# Designing a minibinder against a Cellulomonas thioredoxin

The surface covered by the binder was a short, alanine-rich helix of Thioredoxin-1 from an unclassified Cellulomonas, together with its flanking loops and the edge of another helix. The binder was a helical protein of 88 residues. All structures and binding effects described here came from a prediction model, not from laboratory measurement.

Target sequence: MTDAPAVGTVIEAGDSTFRGLVLEASGPVLVDFSAAWCAPCRLVEPLLAEIAATYRGRVRVVRVDTDAHPATAAAFGVVSIPTLYVFSSGEVIRTAIGARPKPELVALIEDVLAAR

Starting binder: NSESSESADREFERGMKAIQRFLIRKIMRGEPFTVEDVIAAIMENLELIREEAERGNEKLLAYLLRMLQLLIRLLMAVIEKEEEEARQ

Predicted starting complex, target first:
Amino acid sequence: MTDAPAVGTVIEAGDSTFRGLVLEASGPVLVDFSAAWCAPCRLVEPLLAEIAATYRGRVRVVRVDTDAHPATAAAFGVVSIPTLYVFSSGEVIRTAIGARPKPELVALIEDVLAAR
Amino acid sequence: NSESSESADREFERGMKAIQRFLIRKIMRGEPFTVEDVIAAIMENLELIREEAERGNEKLLAYLLRMLQLLIRLLMAVIEKEEEEARQ
Repeated sequence: MTDAPAVGTVIEAGDSTFRGLVLEASGPVLVDFSAAWCAPCRLVEPLLAEIAATYRGRVRVVRVDTDAHPATAAAFGVVSIPTLYVFSSGEVIRTAIGARPKPELVALIEDVLAAR
Repeated sequence: NSESSESADREFERGMKAIQRFLIRKIMRGEPFTVEDVIAAIMENLELIREEAERGNEKLLAYLLRMLQLLIRLLMAVIEKEEEEARQ
């Protein structure tokens, strides 16, 4: 059953919801680790919204505030932001450290989808 | 066996993975963190800091210090939650 919140929008996740939204998701999940004070993170936000719309139903897009959710950040070794991970079947299979242009993020996602 | 750069890197990675696996396991089980859980993770992180300081690896030290900051923030959150529960 496809989760309705994942369709076309960026979903907020935290320490209590990360398991269900990301680790137990049936398809790939792009996760942005960020914080409100992080100026480079704001460059990534509109790209995530575009990606969520473009990959509606195929890739879930999630954002985690690392200040509010330190357990998740620590568990996945997120010591700098922005950091983007692609999760598949509960595992990190791709990473992008720092703000990246949209074509680079799309290429990363397409590679993940092609490998399925 | 005498430590090499490659052997030291594997030792660091094993230690960091142990901390991460512990935290992931708690998240997967939906189990609350306790003060004891987080203190154990902090103690392991501090041991890694001691080892990398002896090796003079400034890059891994910087990483471990940032990881320590996250663990301390987690400890503060857990303490706050336990204090709130005690007031009820």

At the outset, the binder's first helix lay against target Ala74, Ala75 and Phe76 and reached target Arg19 and Leu23. Its third helix ran across target Asp67, Pro70, Ala71, Ala73, Ala74 and Val79. Each variant was built on and compared with the working design, meaning the best so far, and changes were carried forward only where stated.

Variant 1. Binder Leu23 to Glu and Leu70 to Ile together gave a large predicted loss. Leu23, in the first helix, had covered target Ala74 and Ala75, while Leu70, in the third, had covered target Ala73 and Ala74. The variant could not be placed reliably on the target. Burying a charge against methyl groups is costly, and isoleucine's branching suits helices less well, so either change may have contributed.

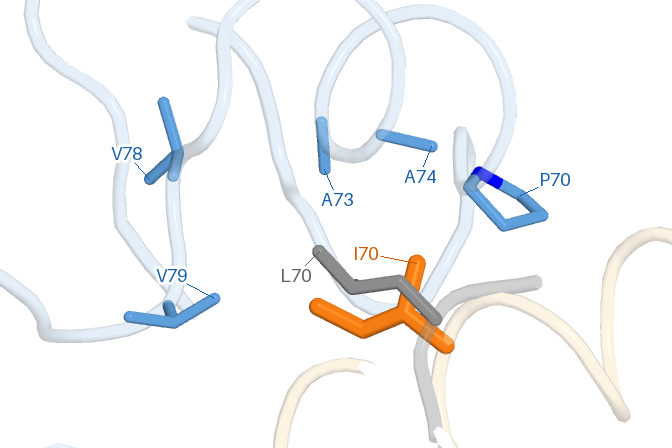
Binder Leu70 to Ile near target Ala73, Ala74 and Val79, with the old side chain gray, the new one orange and target residues blue. In every panel, a dashed line is a polar contact in that particular model; the text follows the consensus of the predictions, so the two can differ.

Variant 2. With binder Leu64 changed to Ala in the third helix, the modelled interface improved greatly, and this became the working design. Neither side chain touched the target consistently, and binder Met67 lost its contact with target Val79. The contacts did not explain the gain; a smaller residue may have let the binder's helices settle differently.

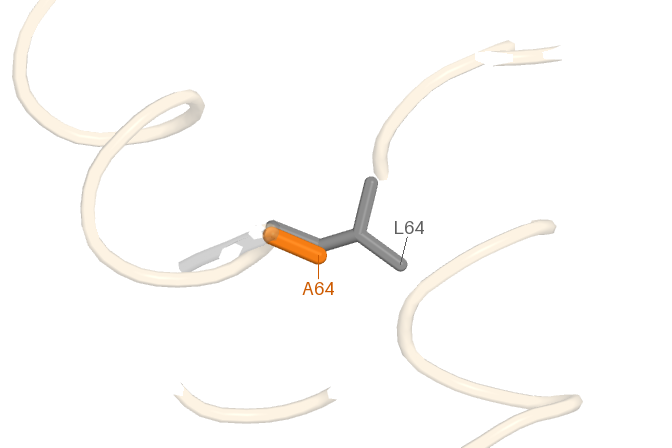
Binder Leu64 to Ala, with no target residue close enough to be drawn.

Variant 3. Binder Leu71 to Phe, also in the third helix, ranked worse. Leucine had only grazed target Ala74, whereas the ring rested against it, and binder Met67 and Leu70 both reached target Val79. The added contact brought no benefit, perhaps because the bulky ring disturbed neighbouring side chains.

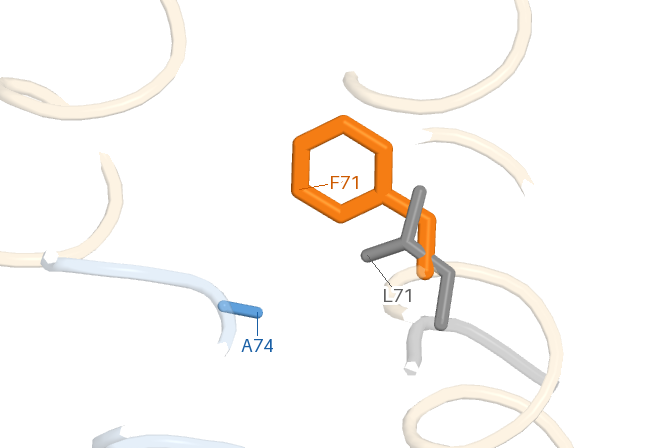
Binder Leu71 to Phe beside target Ala74.

Variant 4. Changing binder Phe33 to Trp left predicted binding about the same. Both rings lay against target Ala71 from this loop position, which apparently had room for either. A new hydrogen bond from binder Arg73 to the backbone of target Asp67 brought no evident advantage.

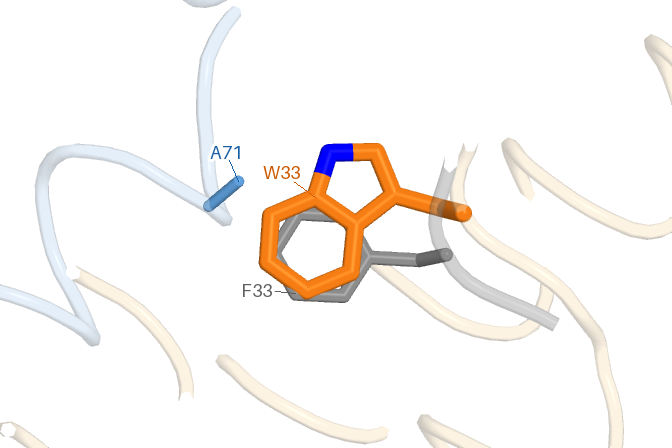
Binder Phe33 to Trp beside target Ala71.

Variant 5. Binder Leu71 to Ser was predicted to impair binding severely. The light touch on target Ala74 disappeared and binder Arg73 left target Pro70, although binder Met67 gained contact with target Gly77 and Val79. Since both a larger ring and a small polar group fared worse here, leucine probably supplied a well-sized hydrophobic support behind the interface.

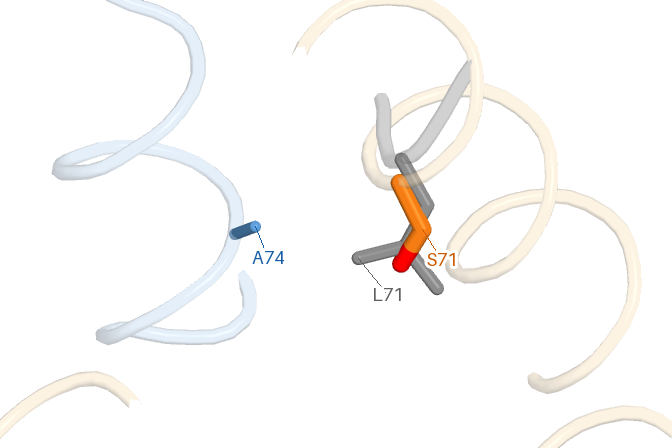
Binder Leu71 to Ser near target Ala74.

Variant 6. When binder Met28 and Tyr63 were both changed to Phe, the modelled interface deteriorated. At position 28, in the first helix, the backbone hydrogen bond with target Arg19 survived, but packing against target Arg19 and Leu23 did not. Phe63, in the third helix, still met target Val79 but lacked the hydroxyl that had bonded to the backbone of target Gly77. Either loss could have mattered.

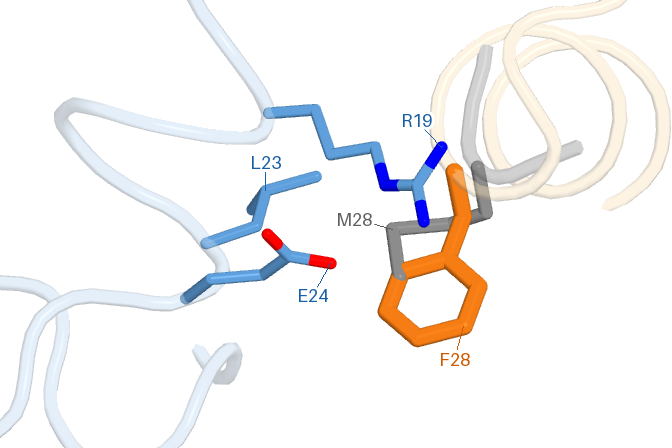
Binder Met28 to Phe near target Arg19, Leu23 and Glu24.

Variant 7. Binder Tyr63 to Leu, paired with Leu74 to Trp, was expected to reduce affinity sharply. Leu63 kept neither the hydrogen bond to target Gly77 nor the contact with target Val79. Trp74, further along the third helix, covered target Pro70 and Ala71 as leucine had. The vanished contacts pointed toward position 63, although tryptophan's bulk could also have been responsible.

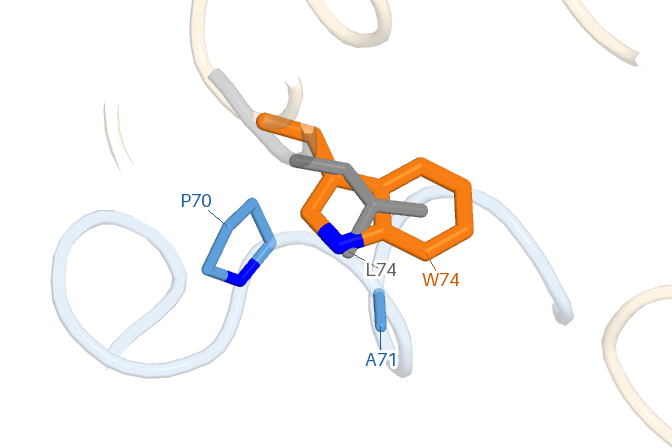
Binder Leu74 to Trp beside target Pro70 and Ala71.

Variant 8. Binder Gln20 to Lys and Ile24 to Arg, both in the first helix, made little difference to the ranking. Lys20 stayed on target Ala75. Arg24 preserved the packing on target Ala75 and Phe76 and added a hydrogen bond to the Ala75 backbone. Both side chains have long hydrocarbon stems, which can plausibly cover a nonpolar patch while their charged tips stay near water.

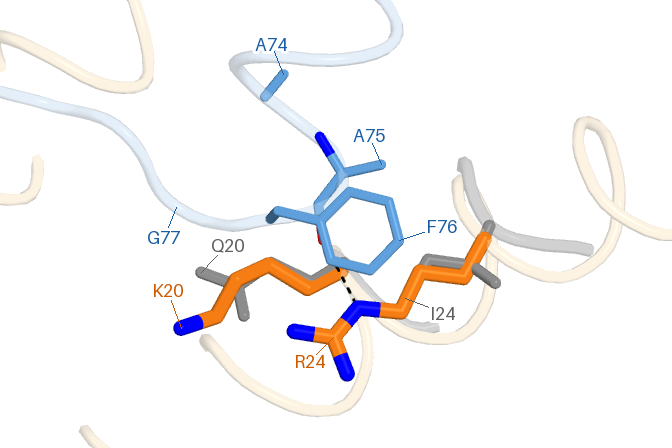
Binder Gln20 to Lys and Ile24 to Arg near target Ala75 and Phe76.

Variant 9. Predicted affinity held steady when binder Met67 was changed to Phe. From the third helix, the ring extended methionine's contact with target Ala74 to include target Gly77 and Val79, while binder Arg73 lost touch with target Pro70. This position seemed to accept a broader hydrophobic group without profiting from it.

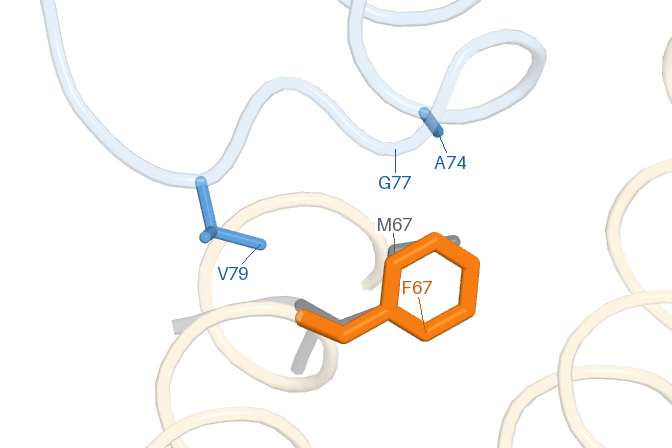
Binder Met67 to Phe beside target Ala74, Gly77 and Val79.

Variant 10. Binder Arg66 to Lys, in the third helix, ranked about level with the working design. Both residues leaned on target Val79, suggesting that either long, positively charged side chain could provide that contact.

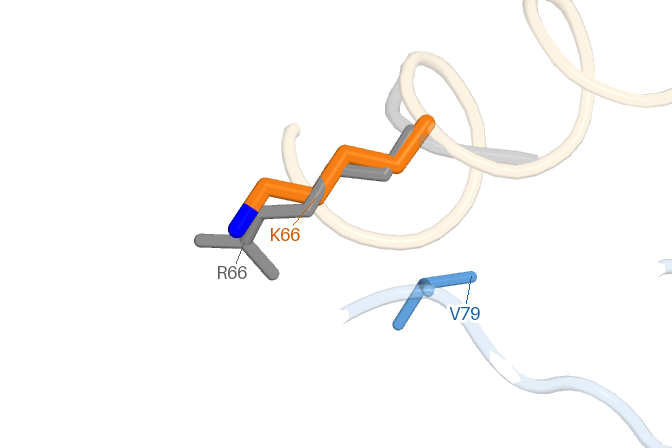
Binder Arg66 to Lys beside target Val79.

Variant 11. Binder Ile24 to Arg, this time with Ala77 to Met, produced a predicted gain, and both changes entered the working design. Arg24 covered target Ala75 and Phe76 as isoleucine had. Alanine at position 77, in the third helix, had made no lasting contact, but methionine reached the nonpolar ring of target Pro70. Binder Leu70 also met that proline, binder Met67 regained target Val79, and binder Arg66 hydrogen-bonded to the Val79 backbone. Variant 8, which also carried Arg24, had been neutral, making Met77 the likelier contributor, but neither change was tested alone.

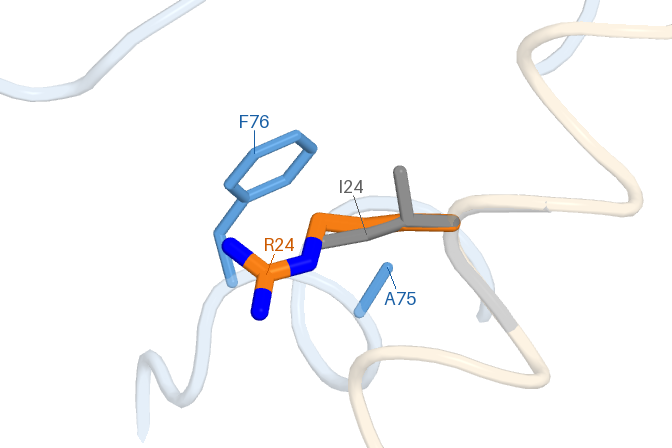
Binder Ile24 to Arg beside target Ala75 and Phe76.

Variant 12. Binder Gln20 to Met had no clear effect on predicted binding. Methionine touched target Ala75 just as glutamine had, so greater hydrophobicity apparently offered little here. Elsewhere, binder Arg73 gained a hydrogen bond to the backbone of target Asp67, while binder Arg66 lost its bond to target Val79.

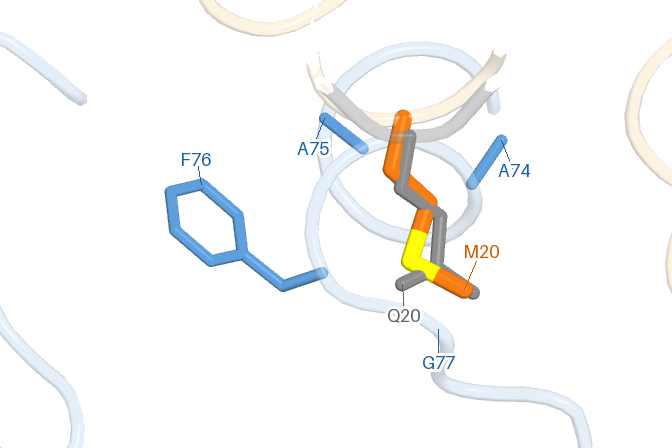
Binder Gln20 to Met near target Ala74, Ala75 and Phe76.

Variant 13. Binder Arg66 to Lys, repeated in the updated working design, left the ranking essentially unchanged. Lysine kept the packing on target Val79 but not the backbone hydrogen bond, and binder Arg73 bonded to the backbone of target Asp67. The bond to Val79 was therefore either dispensable or compensated for.

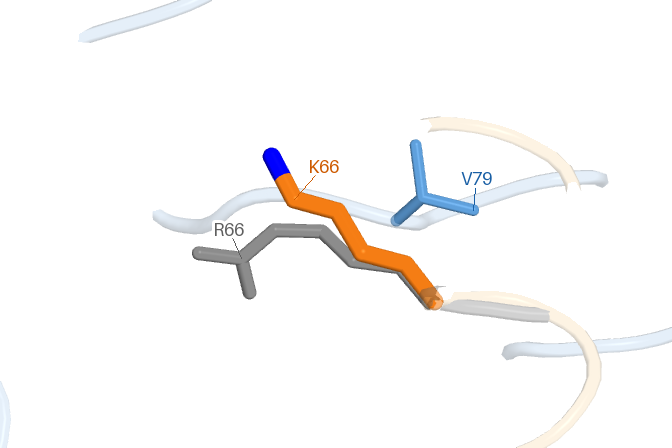
Binder Arg66 to Lys next to target Val79.

Variant 14. Combining binder Arg73 to His with Leu74 to Trp, neighbours in the third helix, led to a predicted loss. Arginine had lain against target Asp67 and Pro70; histidine kept the proline contact and hydrogen-bonded to the Asp67 backbone. Trp74 added target Ala74 to its contacts with Pro70 and Ala71, while binder Arg66 lost its bond to target Val79. Removing a positive charge near an aspartate may have hurt, as may crowding by tryptophan, which was also present in variant 7.

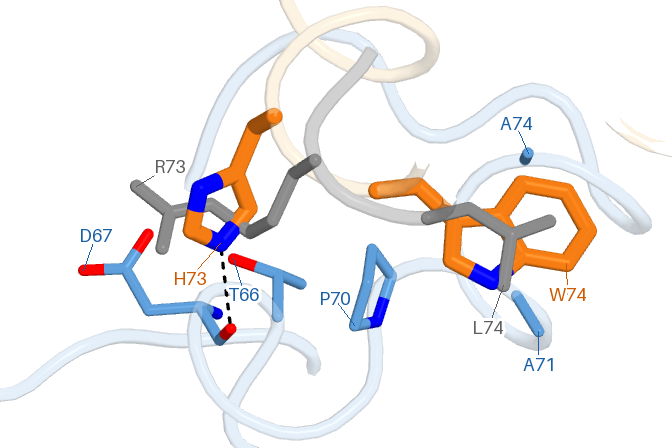
Binder Arg73 to His and Leu74 to Trp near target Asp67, Pro70, Ala71 and Ala74.

Variant 15. Binder Gln20 to Met together with Glu83 to Ala was neutral for predicted affinity. Met20 again rested on target Ala75, and the hydrogen bonds shifted as in variant 12. Position 83, late in the third helix, made no consistent target contact with either side chain, so its charge seemed unimportant.

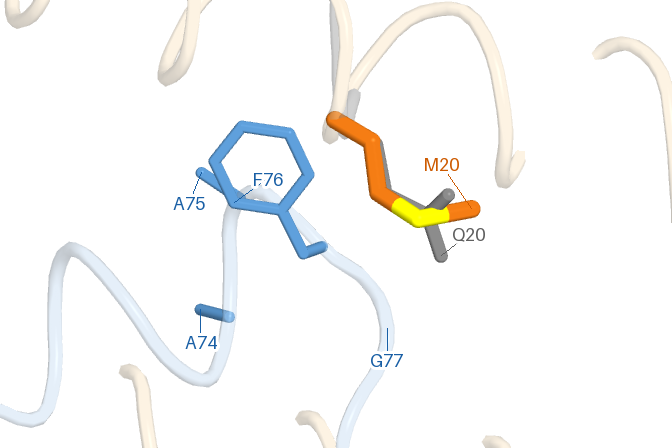
Binder Gln20 to Met beside target Ala75 and Phe76.

Variant 16. Binder Arg66 to Lys and Met67 to Ile ranked much the same as the working design. Lys66 stayed against target Val79 without the hydrogen bond, and Ile67 kept Val79 while trading target Ala74 for Gly77. Binder Tyr63 lost its bond to target Gly77, but binder Ile27 reached target Thr72 and binder Arg73 bonded to the backbone of target Asp67. These shifts may have balanced out.

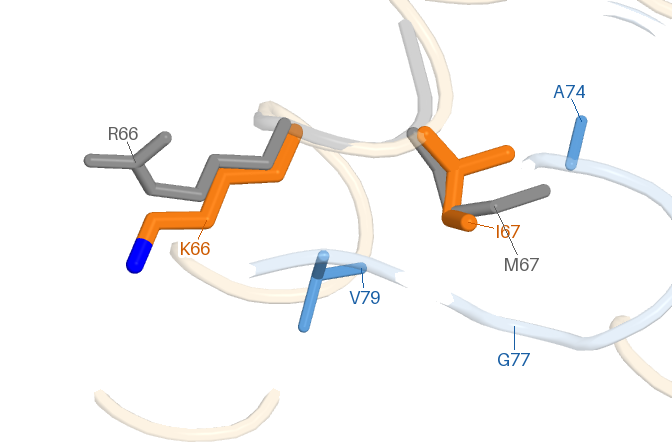
Binder Arg66 to Lys and Met67 to Ile near target Ala74, Gly77 and Val79.

The best design overall was variant 11, carrying Ile24 to Arg, Leu64 to Ala and Ala77 to Met. It ranked far better than the start, and its interface was predicted with confidence.

Final binder: NSESSESADREFERGMKAIQRFLRRKIMRGEPFTVEDVIAAIMENLELIREEAERGNEKLLAYALRMLQLLIRLLMMVIEKEEEEARQ

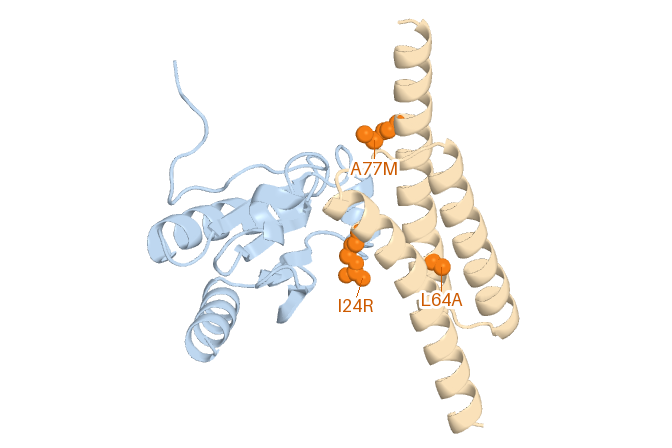
The final complex, with the target pale blue, the binder pale orange and side chains that differ from the start as orange spheres.

For this target, the predictions favored moderately sized hydrophobic side chains over the flat patch from Pro70 to Ala75. Binder Leu23, Leu70 and Leu74 supplied these, with Met77 on the proline and Leu71 apparently in support. Around them, the favored design placed binder Tyr63 at target Gly77 and Val79, Arg73 near target Asp67, and Met28 at target Arg19 and Leu23, although changes to these were tested only in pairs. Away from the contact surface, alanine was strongly preferred to leucine at binder position 64.

Other binder positions were more forgiving: 20, 24 and 66 accepted long, positively charged side chains, 33 either ring tested, and 67 several hydrophobic shapes. The predictions argued against serine or phenylalanine at binder position 71 and, less certainly because the changes were paired, against Glu23, Ile70, Phe28, His73, Trp74 or replacing Tyr63. Extra bulk or an extra contact alone was no guarantee of better predicted binding.